The binder covered a surface of the DUF5678 domain-containing protein from Candidatus Woykebacteria where helices met short strands, and where exposed aromatic and aliphatic side chains lay among charged ones.

Target sequence: MPTDSDRDESSAGEDPSRIWTSLAGREEVLSMEQFRVDCEWTSSHYRELQGQYPRCWVAVYQGQVVATNKRDQASLIRTLQSKGLPLEQVVVRYIHAKGEGRSQILLRAA

Starting minibinder, 71 residues: SNAFFNLDFFEKDFPKASKSVKSLYEKMKEKGKSKEEIIKIAEEVQKELGKSLSKEAIAKQYLLNKLIASL

Here is the predicted structure of the unmutated complex.
């Protein structure tokens, strides 16, 4: 993993504060953390999602399914935008029907 | 229209994900792809990423969402 300690390279030729927006960077970290939490939620609830939304695109935000679409992701994204949701924080995932990915699930389980 | 790449945090902490998403966007713009076509291509990339919980995969997915939101 790359380190986050490279900020003191040169103050004469490159202004670190010019290339950093520390408040915006902090907000993006929190925003990405919310996205990460929902990624984990989606993975841990995948079996439940398969029962409810087989062969379906789902959108997860703040631990809830907030939209679905059975045809394509682009239509789902347009729905999310019309709802005013912060798209960068919404997990969009295709849900396979139960049994379709069983051999792949076994390979991943380790 | 490149505002989503002005966040130095991603370039510093997730350089591979940032470069990957920038390259995708620049290639699609060079080909004259519409907003709808770029979203469809991002959809294909996200299908490949969708099962990984690694920091790099999460960052790439998040950045793809930011790209789509900027369109």
């Amino acid at each position: 993993m790359p380190t986050d300690s490279d900020r003191d390279e040169s103050s004469a030729g490159e202004d670190p504060s010019r290339i950093w927006t520390s408040l915006a960077g902090r907000e993006e970290v929190l925003s990405m953390e919310q996205f990460r939490v929902d990624c984990e939620w989606t993975s841990s609830h995948y079996r439940e999602l398969q029962g409810q939304y087989p062969r379906c695109w789902v959108a997860v935000y703040q631990g809830q399914v907030v939209a679905t679409n059975k045809r394509d992701q682009a239509s789902l994204i347009r729905t999310l935008q019309s709802k005013g949701l912060p798209l960068e924080q919404v997990v969009v995932r295709y849900i396979h029907a139960k049994g379709e990915g069983r051999s792949q699930i076994l390979l991943r389980a380790a | 229209s490149n505002a989503f790449f002005n966040l130095d945090f991603f370039e510093k902490d997730f350089p591979k994900a940032s470069k990957s998403v920038k390259s995708l966007y620049e290639k699609m713009k060079e080909k004259g792809k519409s907003k709808e076509e770029i979203i469809k291509i991002a959809e294909e990339v996200q299908k490949e990423l969708g099962k990984s919980l690694s920091k790099e995969a999460i960052a790439k997915q998040y950045l793809l969402n930011k790209l789509i939101a900027s369109l």

All structures and binding outcomes here were predicted by a model rather than measured. Each trial mutated the parent, meaning the best binder so far.

At the start, binder helix 1 lay against target Glu28, Val29 and Met32, and helix 3 against target Trp57, Gln73 and Ala74. Helix 4 stretched from target Phe35 to Leu87 and Glu88.

The first trial, Phe10 to Val with Ile68 to Leu, ranked worse. In a shifted pose, Val10 still met target Met32 and also reached Leu23, but Leu68 only grazed target Ile77, where isoleucine had packed against both Ile77 and Leu87. Leucine's different branching may have fitted poorly, though neither mutation was tested alone.

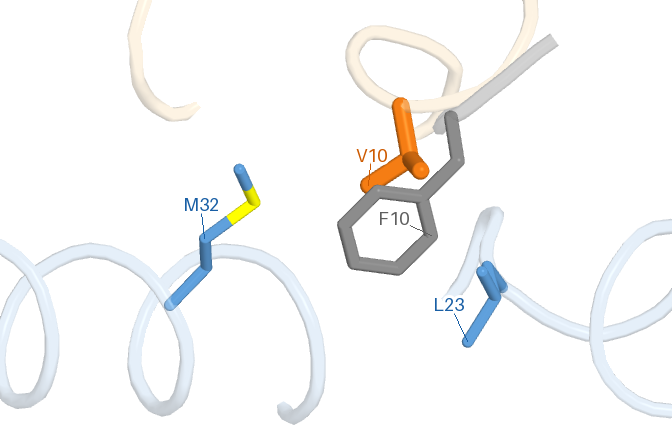
Phe10 to Val beside target Leu23 and Met32, with the old side chain in gray, the new one in orange and target residues in blue. Throughout, dashed lines are the polar contacts of just the one model drawn; the discussion ignores those that don't recur across predictions.

Computed binding went down with Tyr62 to Met. On helix 4, the tyrosine had hydrogen bonded to target Glu28 and Ser31 while resting against Ser31, Met32, Phe35 and Glu88. Methionine kept most of the packing but neither hydrogen bond, and binder Lys66 lost its salt bridge to target Glu28. Hydrophobic contact alone seemed insufficient here.

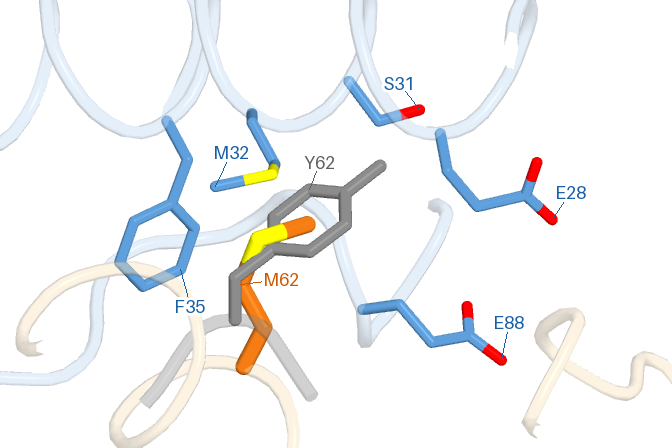
Tyr62 to Met among target Glu28, Ser31, Met32, Phe35 and Glu88.

Phe10 to Trp with Ile68 to Glu was computed to be strongly unfavorable. No reliable pose emerged, so there were no new contacts to examine. A larger ring might have crowded target Met32, and a carboxylate would probably have suited the nonpolar target Ile77 and Leu87 poorly.

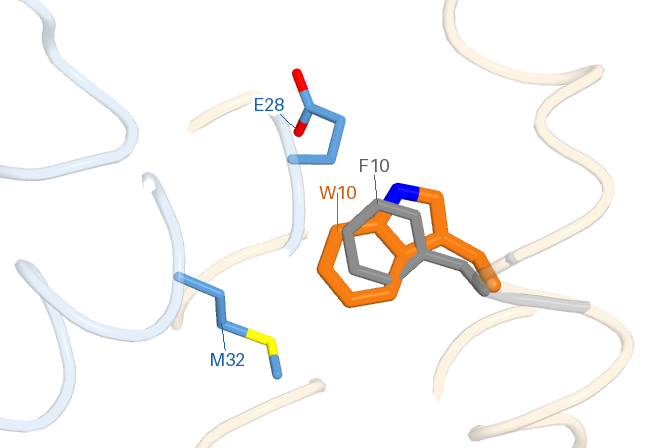
Phe10 to Trp, overlaid on the parent's pose near target Glu28 and Met32.

Combining Phe9 to Ser with Gln61 to Lys ranked far worse, and the binder could not be placed with confidence. In the parent, Phe9 had touched target Val29 and Gln61 had touched target Phe35. Losing an aromatic contact on helix 1 was a plausible cost, but its effect could not be separated from the lysine's.

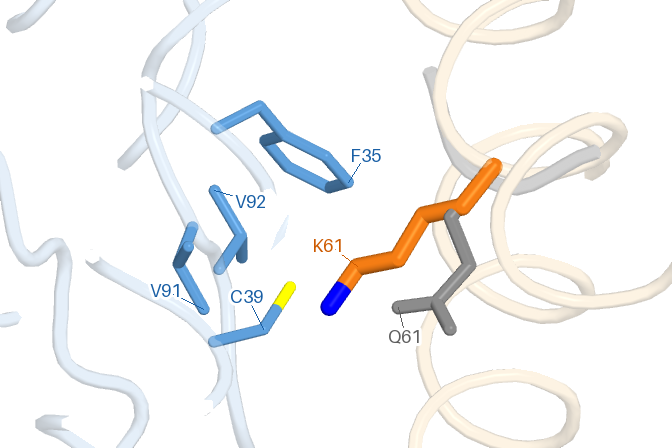
Gln61 to Lys, overlaid on the parent's pose near target Phe35, Cys39, Val91 and Val92.

Phe10 to Arg with Leu53 to Phe was expected to hurt binding. Arg10 gave up target Met32 and found no lasting partner. In the loop before helix 4, Leu53 had lain across target Cys39, Glu40 and Ser43, whereas phenylalanine reached only Ser43. Both sites lost packing, so either could have been responsible.

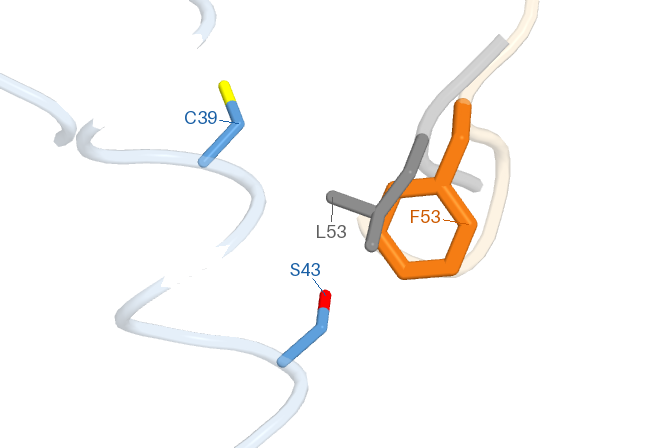
Leu53 to Phe beside target Cys39 and Ser43.

With Leu7 to Phe and Tyr62 to Leu, computed binding went down sharply, leaving no trustworthy pose. Both original residues had contacted target Glu28. A leucine side chain could not supply the tyrosine's hydrogen bonds, which fitted the methionine result, although added bulk at binder position 7 may also have mattered.

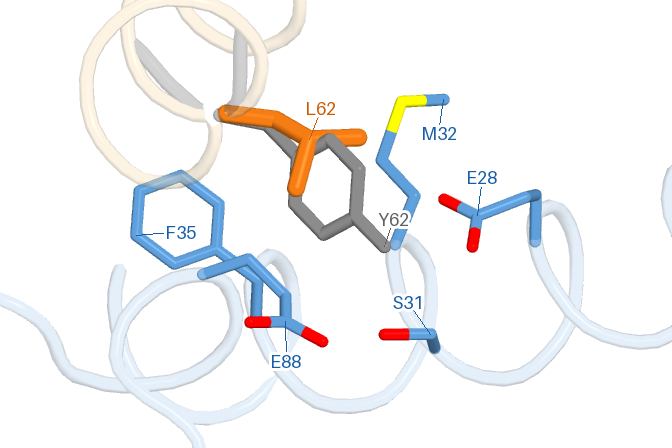
Tyr62 to Leu, overlaid on the parent's pose among target Glu28, Ser31, Met32, Phe35 and Glu88.

Glu43 to Phe ranked better and became the parent. The glutamate, on helix 3, had rested against target Trp57 and Gln73. As the pose adjusted, the ring kept Gln73 and reached target Ile77 and Val92, while binder Ile68 let go of target Leu87. Covering this largely nonpolar patch with a ring instead of a charge probably explained the gain.

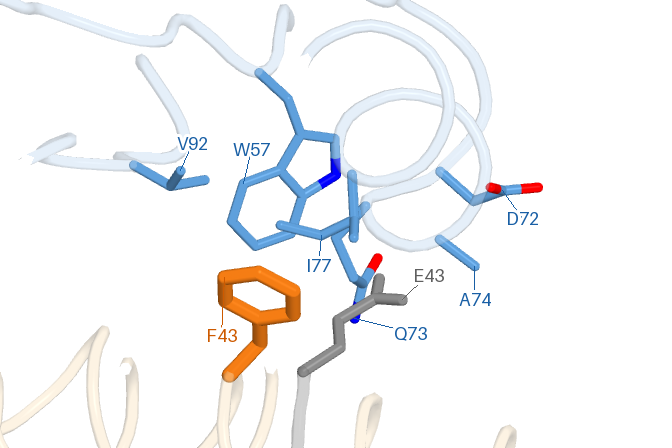
Glu43 to Phe among target Trp57, Gln73, Ile77 and Val92.

Phe43 to Asn with Tyr62 to Ile was computed to be highly unfavorable. The complex was too uncertain to read, but the pair removed both the ring against target Ile77 and Val92 and the hydrogen-bonding side chain at target Glu28 and Ser31. Two anchors were probably weakened together.

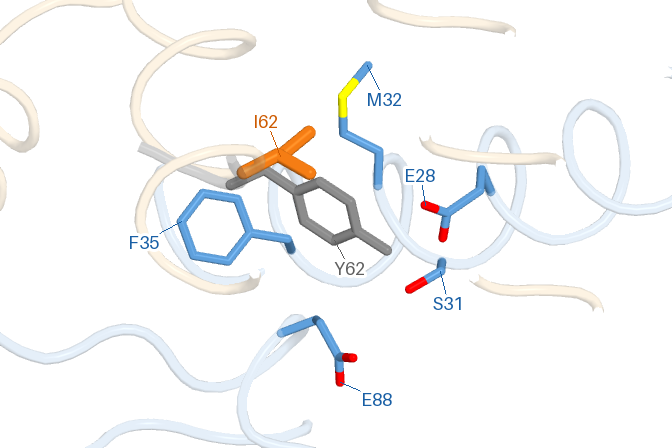
Tyr62 to Ile, overlaid on the parent's pose among target Glu28, Ser31, Met32, Phe35 and Glu88.

Lys40 to Tyr with Asn65 to Pro ranked far worse and gave no dependable pose. Lys40 had only brushed target Gln73, whereas Asn65 had hydrogen bonded to the target backbone at Leu87, Glu88 and Val90. Proline, which cannot donate hydrogen bonds and tends to disrupt helices, was the likelier culprit, though it was not isolated.

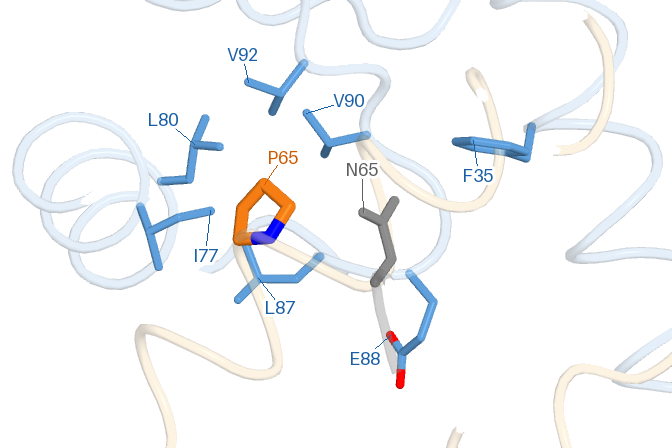
Asn65 to Pro, overlaid on the parent's pose near target Leu87, Glu88 and Val90.

Computed binding went up with Glu30 to Lys and Ala59 to Phe, and both were carried forward. Binder position 30, on helix 2, had no stable target contact before or after. On helix 4, Phe59 settled against target Met32, which alanine had scarcely reached. Contacts around helix 1 also changed: binder Phe4, Phe5 and Phe10 picked up target Arg36, Met32 and Val29, respectively, while binder Phe9, Phe10 and Phe14 lost earlier partners. Better coverage of the methionine was a reasonable but unproven explanation.

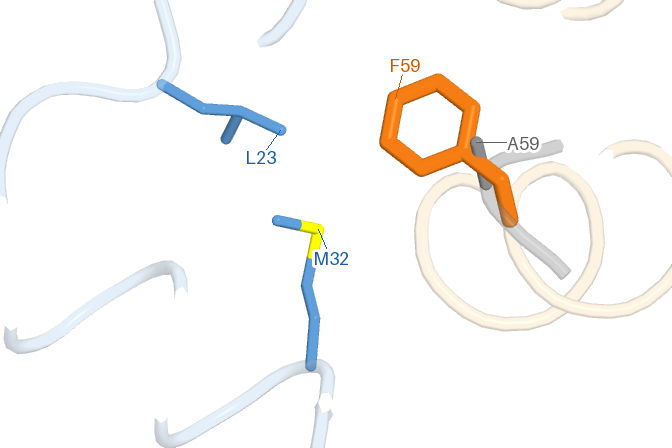
Ala59 to Phe beside target Leu23 and Met32.

Phe43 to Gln sent computed binding far down. In this parent the ring contacted target Trp57, Gln73, Leu76, Ile77 and Val92, of which glutamine kept only Gln73. The pose moved, and binder Ile39 came away from target Gln73 and Ala74. This single mutation strongly suggested that the patch favored a large hydrophobic side chain.

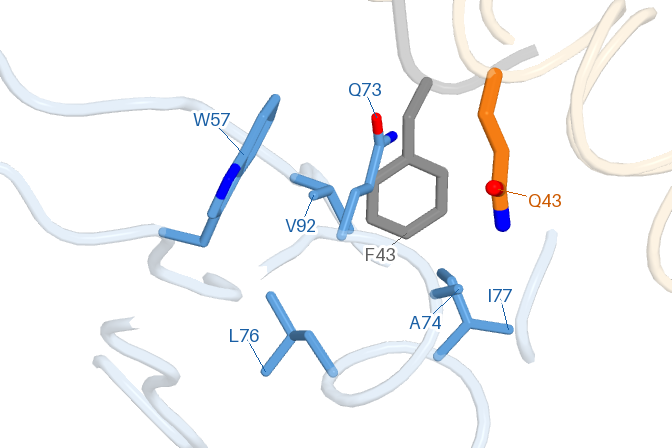
Phe43 to Gln among target Trp57, Gln73, Leu76, Ile77 and Val92.

Lys22 to Ile ranked about the same and was not kept. Both side chains leaned on target Trp20 from helix 2, so lysine's carbon chain apparently served as well as isoleucine.

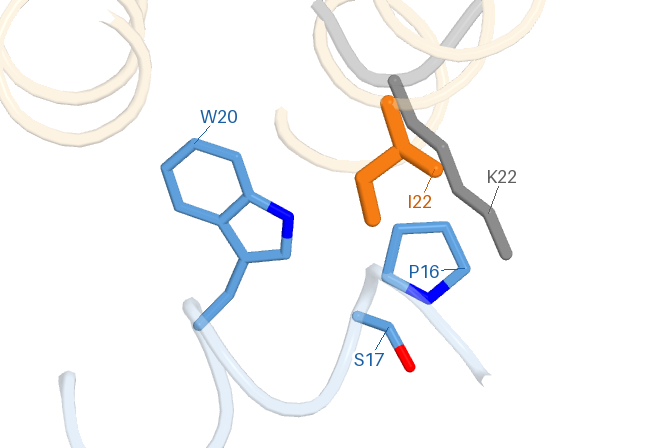
Lys22 to Ile near target Pro16, Ser17 and Trp20.

Gly50 to Thr was computed to be unfavorable. The glycine backbone had hydrogen bonded to target Arg93. Threonine also bonded to Arg93 and added packing, but the binder shifted, separating its Ile39 from target Gln73 and Ala74 and its Phe5 from target Met32. Making room for a side chain seemingly cost more elsewhere than it gained locally.

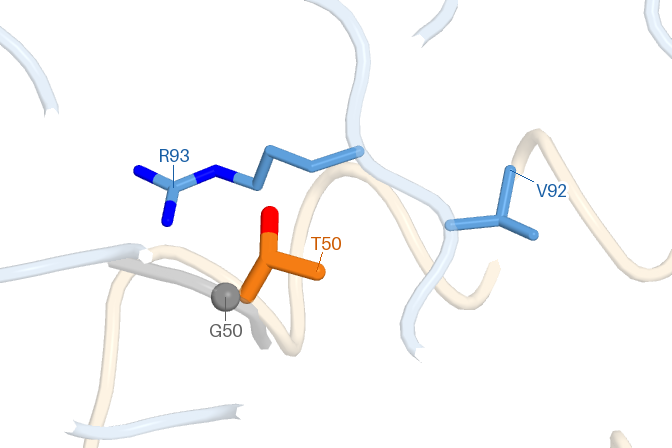
Gly50 to Thr beside target Val92 and Arg93.

Phe43 to Gln with Ile68 to Met was expected to hurt greatly. Gln43 hardly reached target Gln73 and left the rest of the ring's patch, while Met68 lost the isoleucine's contact with target Ile77. Since Gln43 alone had caused a large drop, the methionine's share remained unclear.

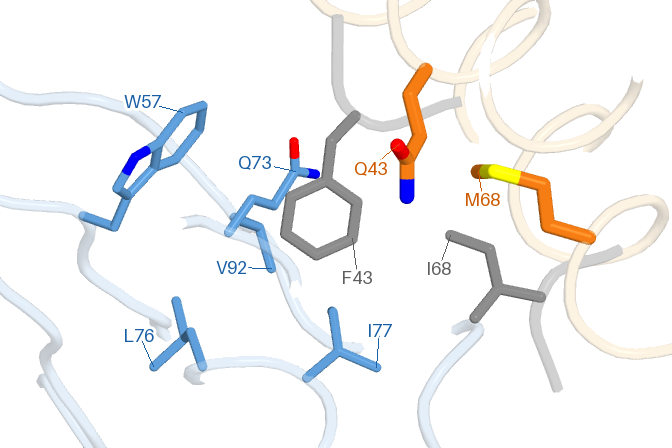
Phe43 to Gln and Ile68 to Met with target Trp57, Gln73, Leu76, Ile77 and Val92.

The pairing of Tyr62 to His with Ser70 to Gly ranked worse. Histidine kept the hydrogen bond to target Glu28 and the packing against Met32 and Phe35, and it bonded to the Glu88 backbone, but it lost Ser31. Binder position 70 had no lasting target contact either way. The smaller ring may have fitted less well, or glycine may have loosened helix 4.

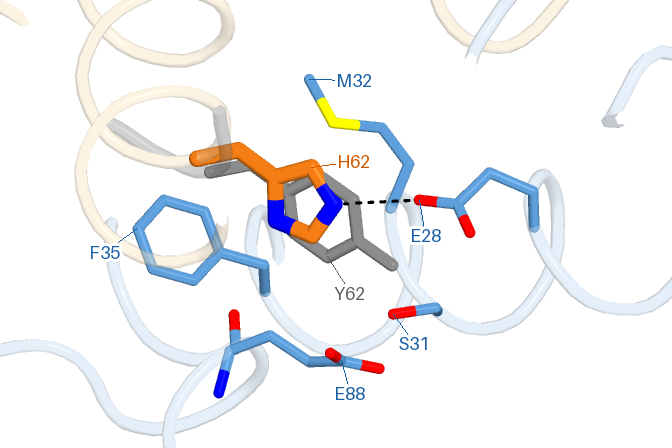
Tyr62 to His among target Glu28, Ser31, Met32, Phe35 and Glu88.

Ala42 to Ile with Gln61 to Arg was computed to be favorable, making this the new parent. Arg61 preserved glutamine's contact with target Phe35 and added a hydrogen bond to the backbone of target Val92, plausibly through its longer reach. Neither residue at binder position 42 engaged the target steadily, but isoleucine could have helped within the fold, so the credit belonged to the pair.

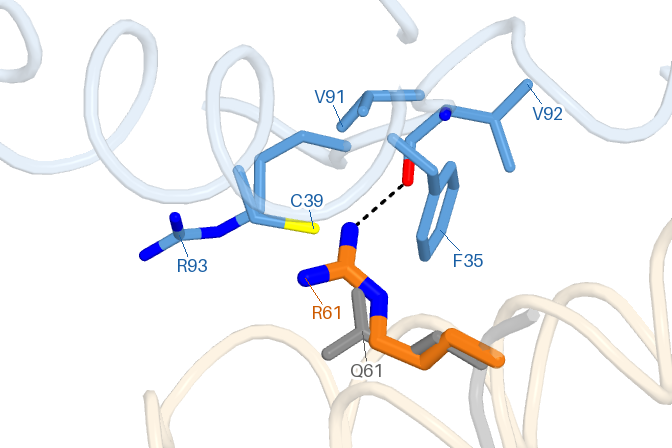
Gln61 to Arg near target Phe35, Val92 and Arg93.

Glu44 to Tyr with Arg61 to Asn left computed binding essentially unchanged, and the parent stayed. Tyr44 lost glutamate's marginal contact with target Gln73. Asn61 held on to target Phe35 without the Val92 bond, and binder Ile39 gained target Ile77 as the pose moved. That hydrogen bond therefore appeared dispensable, or its loss was offset.

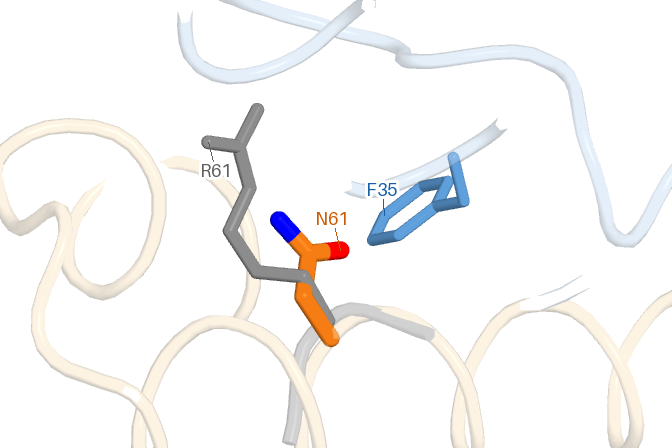
Arg61 to Asn beside target Phe35.

Asp13 to Gly was computed to be roughly neutral and was not retained. This helix 1 position made no persistent target contact with either residue, consistent with the lack of effect.

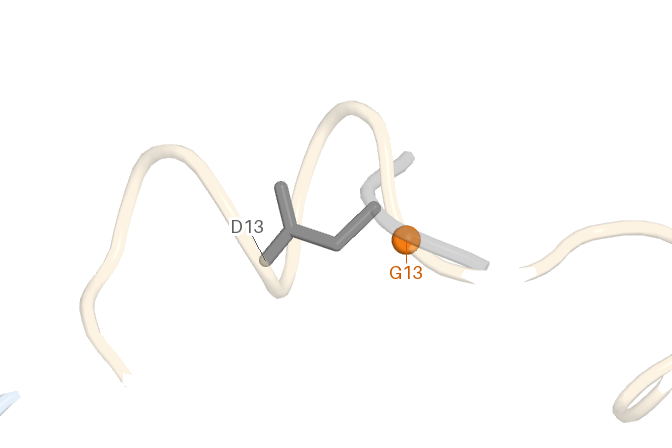
Asp13 to Gly, with no target residue near enough to be drawn.

The best design overall carried Glu30 to Lys, Ala42 to Ile, Glu43 to Phe, Ala59 to Phe and Gln61 to Arg. It ranked far better than the start, and its interface was predicted with confidence.

Final sequence: SNAFFNLDFFEKDFPKASKSVKSLYEKMKKKGKSKEEIIKIIFEVQKELGKSLSKEAIFKRYLLNKLIASL

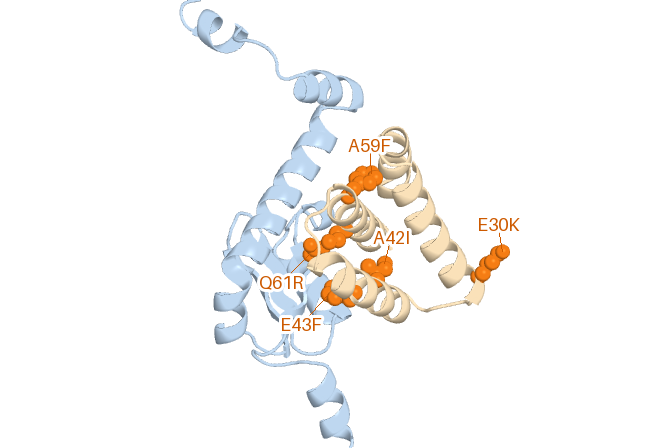
The final complex, with the target in pale blue, the binder in pale orange and side chains that differ from the start as orange spheres.

The predictions favored an interface carried by binder helices 3 and 4, with two aromatic anchors. Position 43 did best with phenylalanine, a large nonpolar group over target Trp57, Leu76, Ile77 and Val92. Position 62 did best with tyrosine, which combined packing against target Met32 and Phe35 with hydrogen bonds to Glu28 and Ser31. Glycine was preferred to threonine at binder position 50, beside target Arg93.

With less certainty, because the mutations came in pairs, the predictions favored hydrophobic binder residues Phe10, Leu53, Phe59 and Ile68, along with the hydrogen bond donors Asn65 and perhaps Arg61 facing the target backbone. They argued against polar residues at binder position 43, against replacing Tyr62 and probably against proline in helix 4.